Mutations in a nanobody against ribosomal silencing factor RsfS

The target, RsfS from Planctomycetota: MSSLERACLCARVCEQFKGQDIVVLDVTKITPLFDYFIITTANNQRQAHAIAEEIRVLMKQDHANRRNIEGKDSNWILGDYGDVVLHIFTDDARELYDLERLWGDAPQLDWQSHKPADSQ

The starting nanobody, numbered sequentially along its chain: QVQLQESGGGLVQPGGSLRLSCAASGFTFSYDVMSWVRQAPEKGLEWVSTITQDGSETYYKDSVKGRFTVSRDNAKNTLYLQMNSLKPEDAAQYYCARLVMGRIALFIKGGGLRGQGTQVTVSS

In silico complex, binder last:
Amino acid sequence: MSSLERACLCARVCEQFKGQDIVVLDVTKITPLFDYFIITTANNQRQAHAIAEEIRVLMKQDHANRRNIEGKDSNWILGDYGDVVLHIFTDDARELYDLERLWGDAPQLDWQSHKPADSQ
Amino acid sequence: QVQLQESGGGLVQPGGSLRLSCAASGFTFSYDVMSWVRQAPEKGLEWVSTITQDGSETYYKDSVKGRFTVSRDNAKNTLYLQMNSLKPEDAAQYYCARLVMGRIALFIKGGGLRGQGTQVTVSS
């Protein structure tokens, strides 16, 4: 899968697990280290862990062998999959760190329009 | 201990120039992609520029492209930002930050991940 397809898959998992305010930032023109950031809000740790764990499993199956989830006991969980980085925030932490403003020049991807190649 | 110390800010008129410096210690500077970020009063942090480990690639936010130039001297563990044609909208506290893979937001959390910053004021 391309990094774009992996980013869209992450966003769909966030939606499937009722993550709020799902945003995919295209950072390909900003840094050579990453292609996409996926940002969502979770209401509690259990929901945040469920999103993170499902994405971790899917990324391992797609040969994303770099790093696992970090920050499991925090208001900000980071999943580093190399060119795709997942950010799961509590509402207060999302407002405080405001990655969307920090990376305001990054286009937001219309991830809902990108469907899986085989309908799954 | 990791330290980043910004300097070179000041008061300039619109159209003026400043050169910011960031002195790094406590880590291997040449291993890290470095960024400049800024914060206007009562606003969040905003990314300005990024430079790769060896300086071969540079990236800029659209509103500063062509006016700002990021550079680094790995022998002196120093990051620079040359700011030309300054506008009132550029007035902010400027910080340098390490960009660690998957950890960009951690640069913002702690004092050890960024310095105190340097103030740039542009008055008409």
């Amino acid at each position: 899968m391309s990094s774009l397809e992996r980013a869209c898959l992450c966003a769909r998992v966030c939606e499937q697990f009722k993550g709020q305010d799902i945003v995919v930032l295209d950072v390909t023109k900003i840094t050579p280290l990453f292609d996409y950031f996926i940002i969502t809000t979770a209401n509690n740790q259990r929901q945040a862990h469920a999103i993170a764990e499902e994405i971790r499993v899917l990324m391992k199956q797609d040969h994303a062998n770099r790093r696992n989830i970090e920050g499991k006991d925090s208001n900000w969980i980071l999943g580093d999959y190399g060119d795709v980085v997942l950010h799961i925030f509590t509402d207060d932490a999302r407002e405080l760190y405001d990655l969307e403003r920090l990376w305001g020049d990054a286009p937001q991807l219309d991830w809902q329009s990108h469907k899986p190649a085989d309908s799954q | 201990q990791v330290q980043l110390q910004e300097s070179g800010g000041g008061l300039v008129q619109p159209g003026g120039s400043l050169r910011l410096s960031c002195a790094a210690s406590g880590f291997t500077f040449s291993y890290d992609v470095m960024s400049w970020v800024r914060q206007a009063p009562e606003k969040g942090l905003e990314w300005v520029s990024t430079i790769t480990q060896d300086g071969s690639e540079t990236y800029y936010k659209d509103s500063v492209k062509g006016r700002f130039t990021v550079s680094r001297d790995n022998a002196k563990n120093t990051l620079y930002l040359q700011m030309n044609s300054l506008k009132p909208e550029d007035a902010a506290q400027y910080y340098c930050a390490r960009l660690v893979m998957g950890r960009i937001a951690l640069f913002i959390k702690g004092g050890g991940l960024r310095g105190q910053g340097t103030q740039v004021t542009v008055s008409s």

All structures and outcomes described here were computed predictions, and none was measured in an experiment.

1. The Y59W/K109F variant was predicted to bind less strongly than the starting design, the first running best. In CDR2, binder Tyr59 had lain along the target loop from Lys29 to Pro32, while Lys109 in CDR3 had rested against target Trp76 and Tyr97. The variant could not be placed reliably, and the loss could not be assigned to either new aromatic side chain.

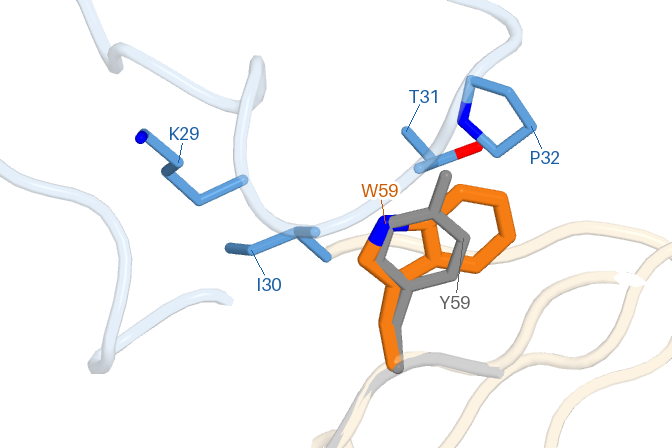
Y59W overlaid on the earlier pose, with the old side chain gray, the new one orange and target Lys29 to Pro32 blue. Each close-up shows one of several predicted models, with close polar atoms joined by dashes; the description keeps to bonds found in a majority of the models.

2. In silico, K109S lowered affinity for the target. The position of the variant was uncertain, but serine was probably too short to replace the hydrocarbon stretch of lysine against target Trp76 and Tyr97.

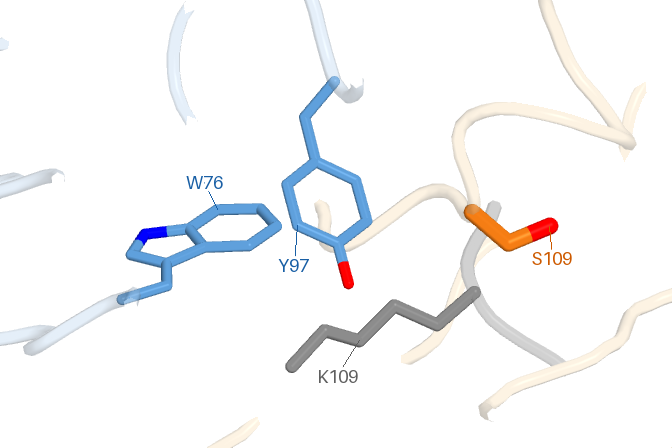
K109S beside target Trp76 and Tyr97.

3. The predicted affinity of M101F/A105P was lower than that of the running best. In CDR3, Met101 had only grazed target Phe34, Arg67 and Asp80, and Ala105 had sat against target Trp76. Proline restricts the backbone and might have distorted the loop, although no dependable structure emerged to show it.

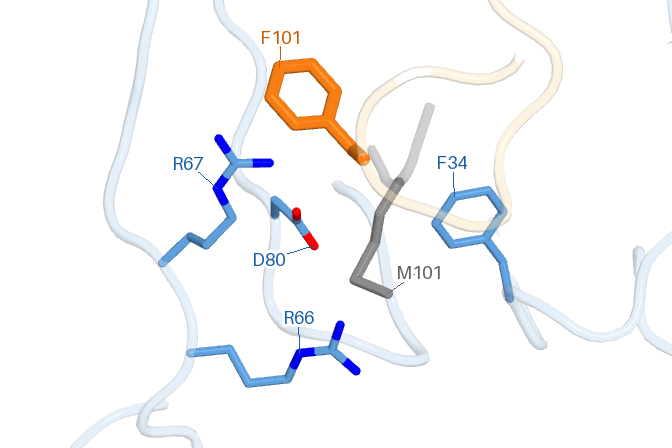
M101F overlaid on the earlier pose, with target Phe34, Arg66, Arg67 and Asp80.

4. Assessed alone, M101F was predicted to bind about as strongly as the running best, and it was not kept. Where the phenylalanine settled was unclear. Its neutrality suggested that the preceding loss came from A105P, alone or in combination.

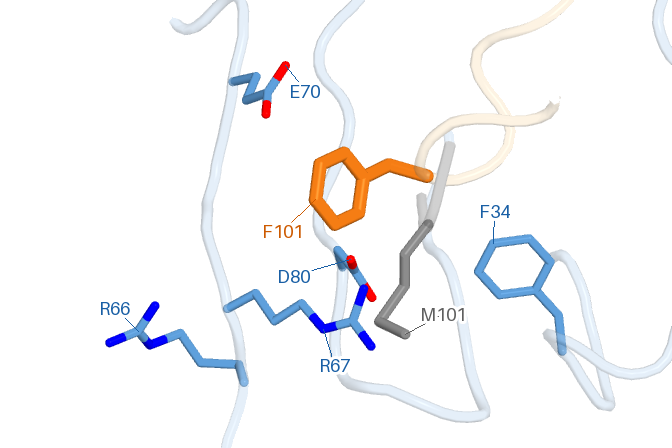
M101F near target Phe34, Arg66, Arg67, Glu70 and Asp80.

5. G102A/I108V reduced the computed affinity. Binder Gly102 had brushed target Phe34 and Asp80, and Ile108, also in CDR3, had leaned on target Leu102. Valine's shorter reach might have weakened that hydrophobic contact, but the mutations were not separated and the complex was poorly defined.

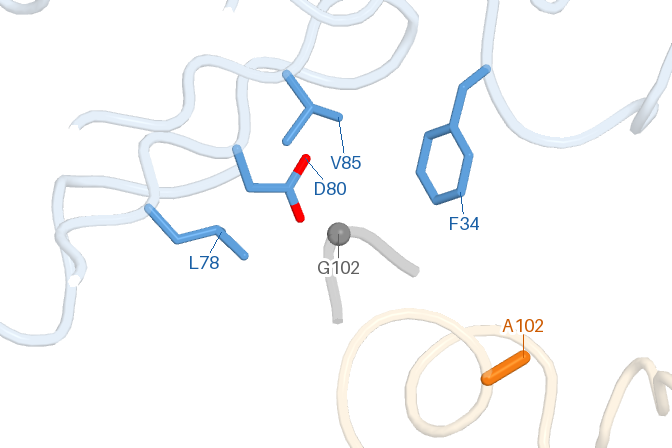
G102A overlaid on the earlier pose, with target Phe34, Leu78, Asp80 and Val85.

6. For T50Y, modelled affinity fell below that of the running best. Thr50 in CDR2 had made only glancing contact with target Ile30. A tyrosine ring may have been too bulky beside this target loop, though the variant had no trustworthy placement to confirm it.

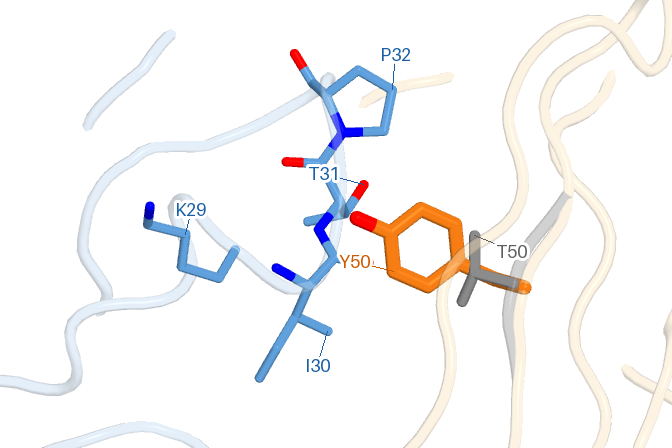
T50Y overlaid on the earlier pose, with target Lys29 to Pro32.

7. The G102D variant was predicted to bind more strongly, and it became the running best. The binder's glycine had lain at the edge of target Phe34 and Asp80, whereas the aspartate made no lasting contact with the target. The contacts therefore did not explain the gain.

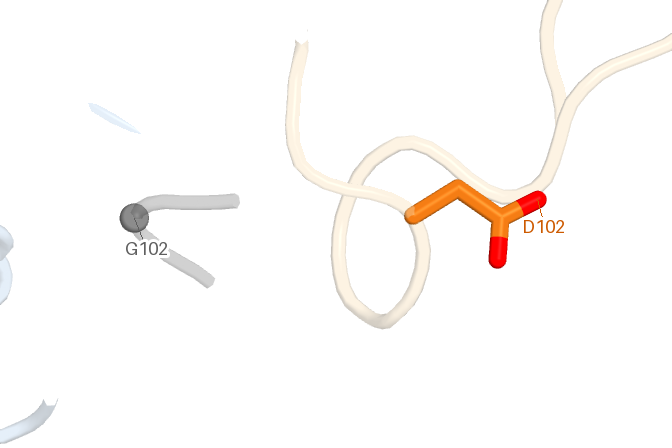
G102D, with the old binder overlaid on the new pose and no target residue near enough to draw.

8. In silico, I104D lowered affinity sharply. In the running best, Ile104 of CDR3 had packed against Phe37 on a target strand. The variant could not be positioned with confidence. A plausible cause of the loss was that aspartate gives up water reluctantly and makes a poor partner for a nonpolar ring.

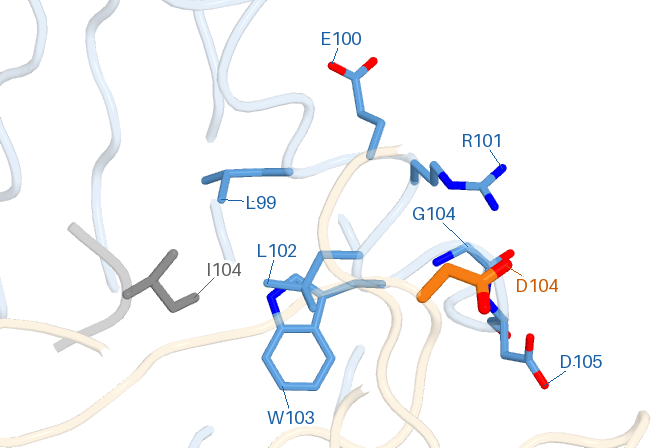
I104D overlaid on the earlier pose, with target Leu99 to Asp105.

9. The expected affinity of R103H/I108W was about the same as that of the running best, so neither mutation was retained. Binder Arg103 had touched target Glu70, while histidine found no steady partner. At binder position 108, tryptophan kept target Trp76 and Leu99 and exchanged Tyr97 for Leu102. Elsewhere, binder Met101 gained target Leu78 and Asp80, and binder Ala105 lost target Trp76. These gains and losses may have cancelled.

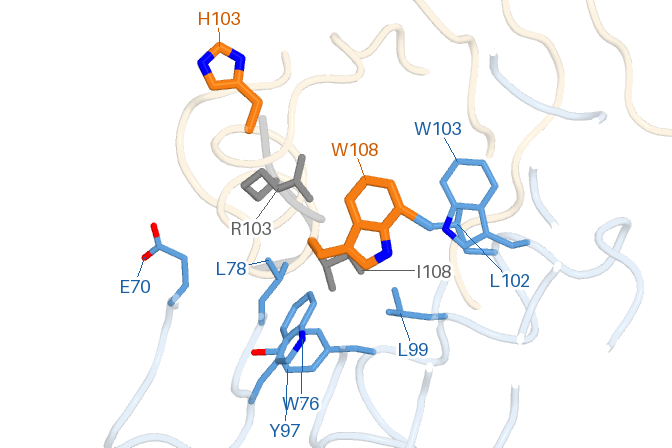
R103H/I108W among target Glu70, Trp76, Tyr97, Leu99 and Leu102.

10. The V100D/D102W variant was predicted to bind far more strongly, and both CDR3 mutations were carried forward. Val100 had scarcely reached target Leu33, and Asp100 made no stable contact. Unlike the aspartate it replaced, Trp102 spread across target Arg66, Arg67, Ile69, Leu78 and Asp80, and binder Met101 also gained target Leu78. A broad indole ring can cover both aliphatic side chains and arginine stems, which offered a plausible explanation, although neither mutation was tested alone.

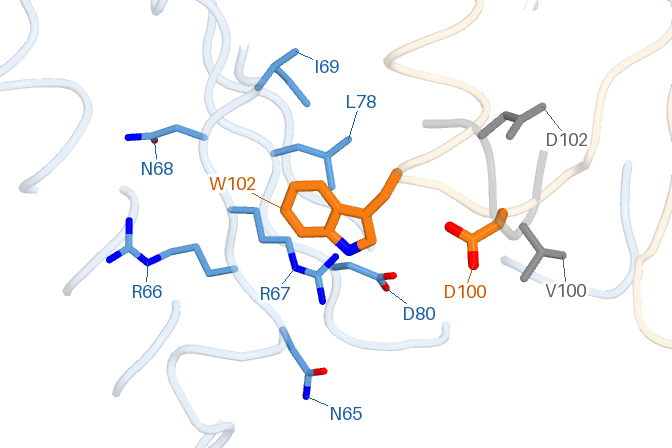
V100D/D102W, with the old binder overlaid on the new pose, near target Asn65 to Ile69, Leu78 and Asp80.

11. Y59M greatly reduced the computed affinity. Binder Tyr59 had still lined target Lys29, Ile30, Thr31 and Pro32, and the variant gave no reliable arrangement. A flexible methionine probably could not reproduce the fit of a flat ring against this proline-containing loop. Tryptophan had also appeared in a losing pair, so aromatic character alone might not suffice.

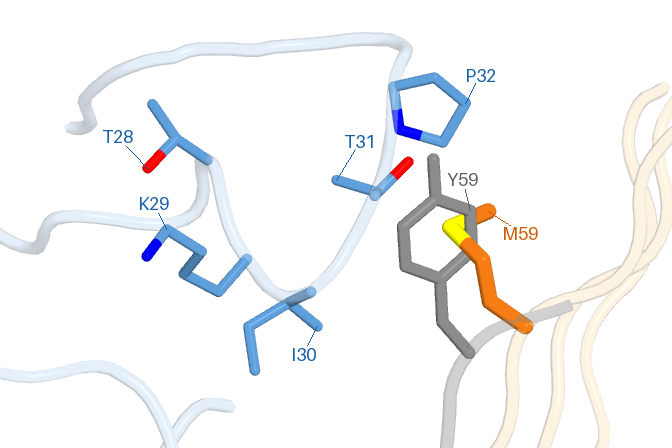
Y59M beside target Thr28 to Pro32.

12. The predicted affinity of M101F/I108S was far lower than that of the running best. Binder Met101 had by now nestled among target Phe34, Phe37, Leu78, Val85 and His87, and binder Ile108 against target Trp76, Tyr97 and Leu102. The new contacts were uncertain. Serine likely removed hydrophobic packing, and phenylalanine, tolerated earlier, might have fitted these closer surroundings less well, but their effects could not be separated.

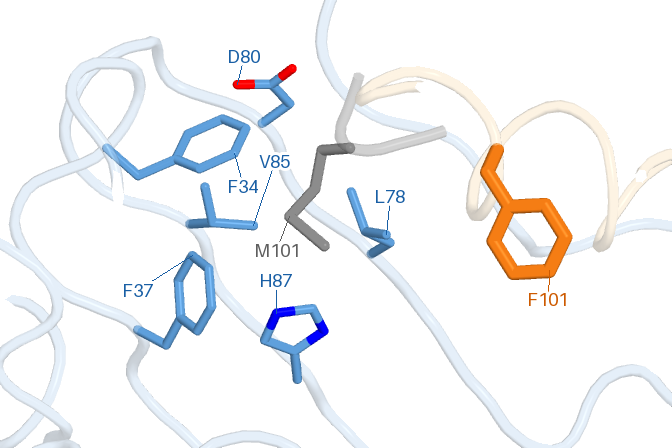
M101F overlaid on the earlier pose, with target Phe34, Phe37, Leu78, Val85 and His87.

13. The A105L variant was modelled as binding much less strongly than the running best. Both alanine and leucine at this CDR3 position rested on target Trp76, so the contacts left the drop unexplained. Together with the earlier proline variant, it suggested that the loop needed a small, unconstraining residue here.

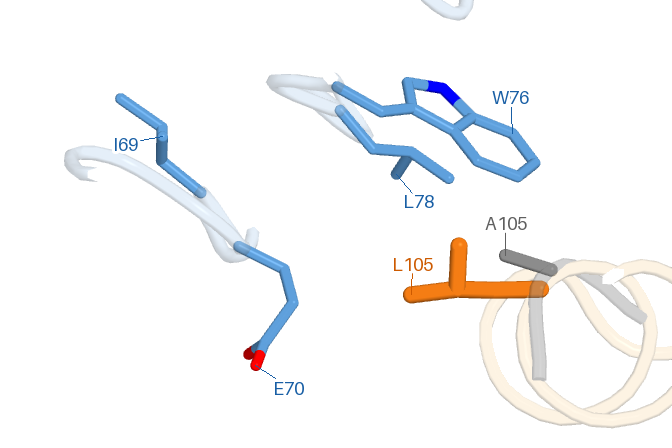
A105L near target Ile69, Glu70, Trp76 and Leu78.

14. In silico, M101I raised affinity, and the variant became the running best. The binder's isoleucine kept target Phe34, Phe37, Leu78 and Val85, and exchanged His87 for Asp80. Binder Trp47, Thr50 and Ile108 also gained packing with target Asp105, Thr31 and Leu99, respectively. A compact, branched side chain may have suited this mostly hydrophobic patch of strands and loop better than methionine or phenylalanine.

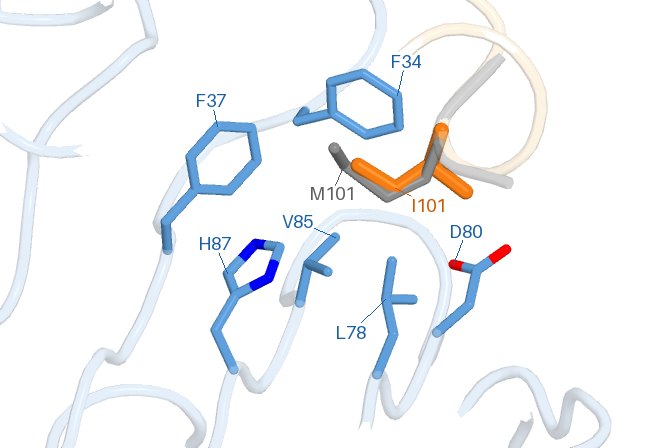
M101I among target Phe34, Phe37, Leu78, Asp80, Val85 and His87.

15. With I108W alone, predicted affinity was far below that of the running best. Tryptophan touched the same target residues as isoleucine: Trp76, Tyr97, Leu99 and Leu102. However, binder Val37 lost target Leu102, binder Trp47 lost target Asp105, and binder Thr50 lost its hydrogen bond to the backbone of target Ile30. The larger ring perhaps shifted the whole nanobody. Since R103H/I108W had been neutral, the cost apparently depended on the surrounding CDR3 sequence.

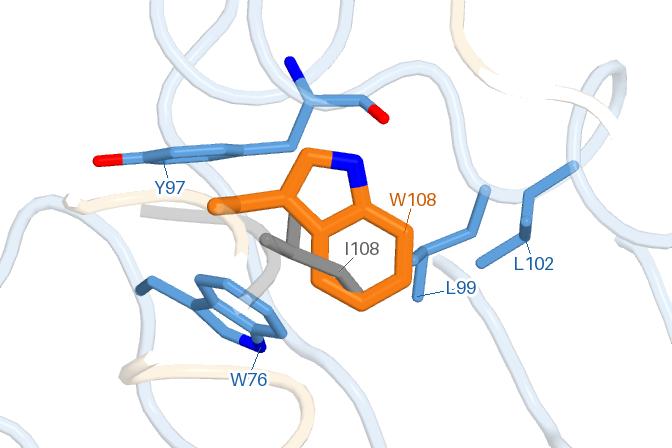
I108W against target Trp76, Tyr97, Leu99 and Leu102.

The best design overall came from trial 14. It differed from the start by V100D/M101I/G102W and was predicted to bind far more strongly, with a confidently modelled interface.

Its sequence: QVQLQESGGGLVQPGGSLRLSCAASGFTFSYDVMSWVRQAPEKGLEWVSTITQDGSETYYKDSVKGRFTVSRDNAKNTLYLQMNSLKPEDAAQYYCARLDIWRIALFIKGGGLRGQGTQVTVSS

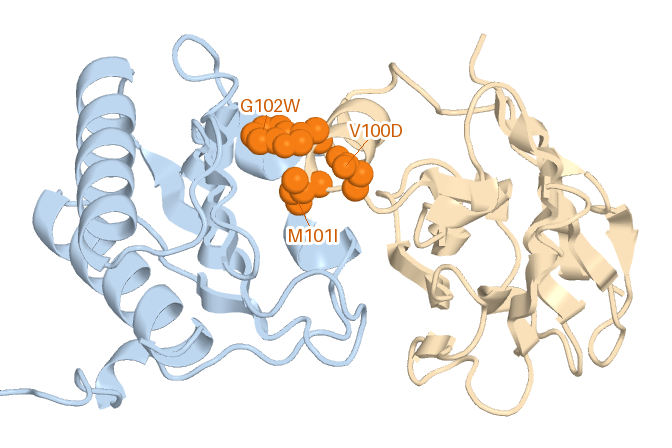
The final complex, with the target pale blue, the binder pale orange and the side chains that differ from the start as orange spheres.

The predictions favored a CDR3 with hydrophobic side chains of well-matched size. Branched Ile101 met target Phe34, Phe37, Leu78 and Val85. Broad Trp102, introduced alongside Asp100, finally lay against target Glu70 and Leu78. Small Ala105, medium-sized Ile108 and long Lys109 gathered around target Trp76, with Ile108 also reaching the target's helical Tyr97, Leu99 and Leu102.

Outside CDR3, the models favored tyrosine at binder position 59 and a small hydrogen-bonding threonine at 50, both against the target loop around Ile30. The framework contacts were never varied: binder Leu45 and Trp47 formed backbone hydrogen bonds with target Leu102, and binder Lys61 made a salt bridge with target Asp105. In the binder, the predictions argued against extra bulk at 50 and 105, replacing Tyr59, shortening Lys109, introducing aspartate at 104 and, once Ile101 and Trp102 were in place, enlarging Ile108.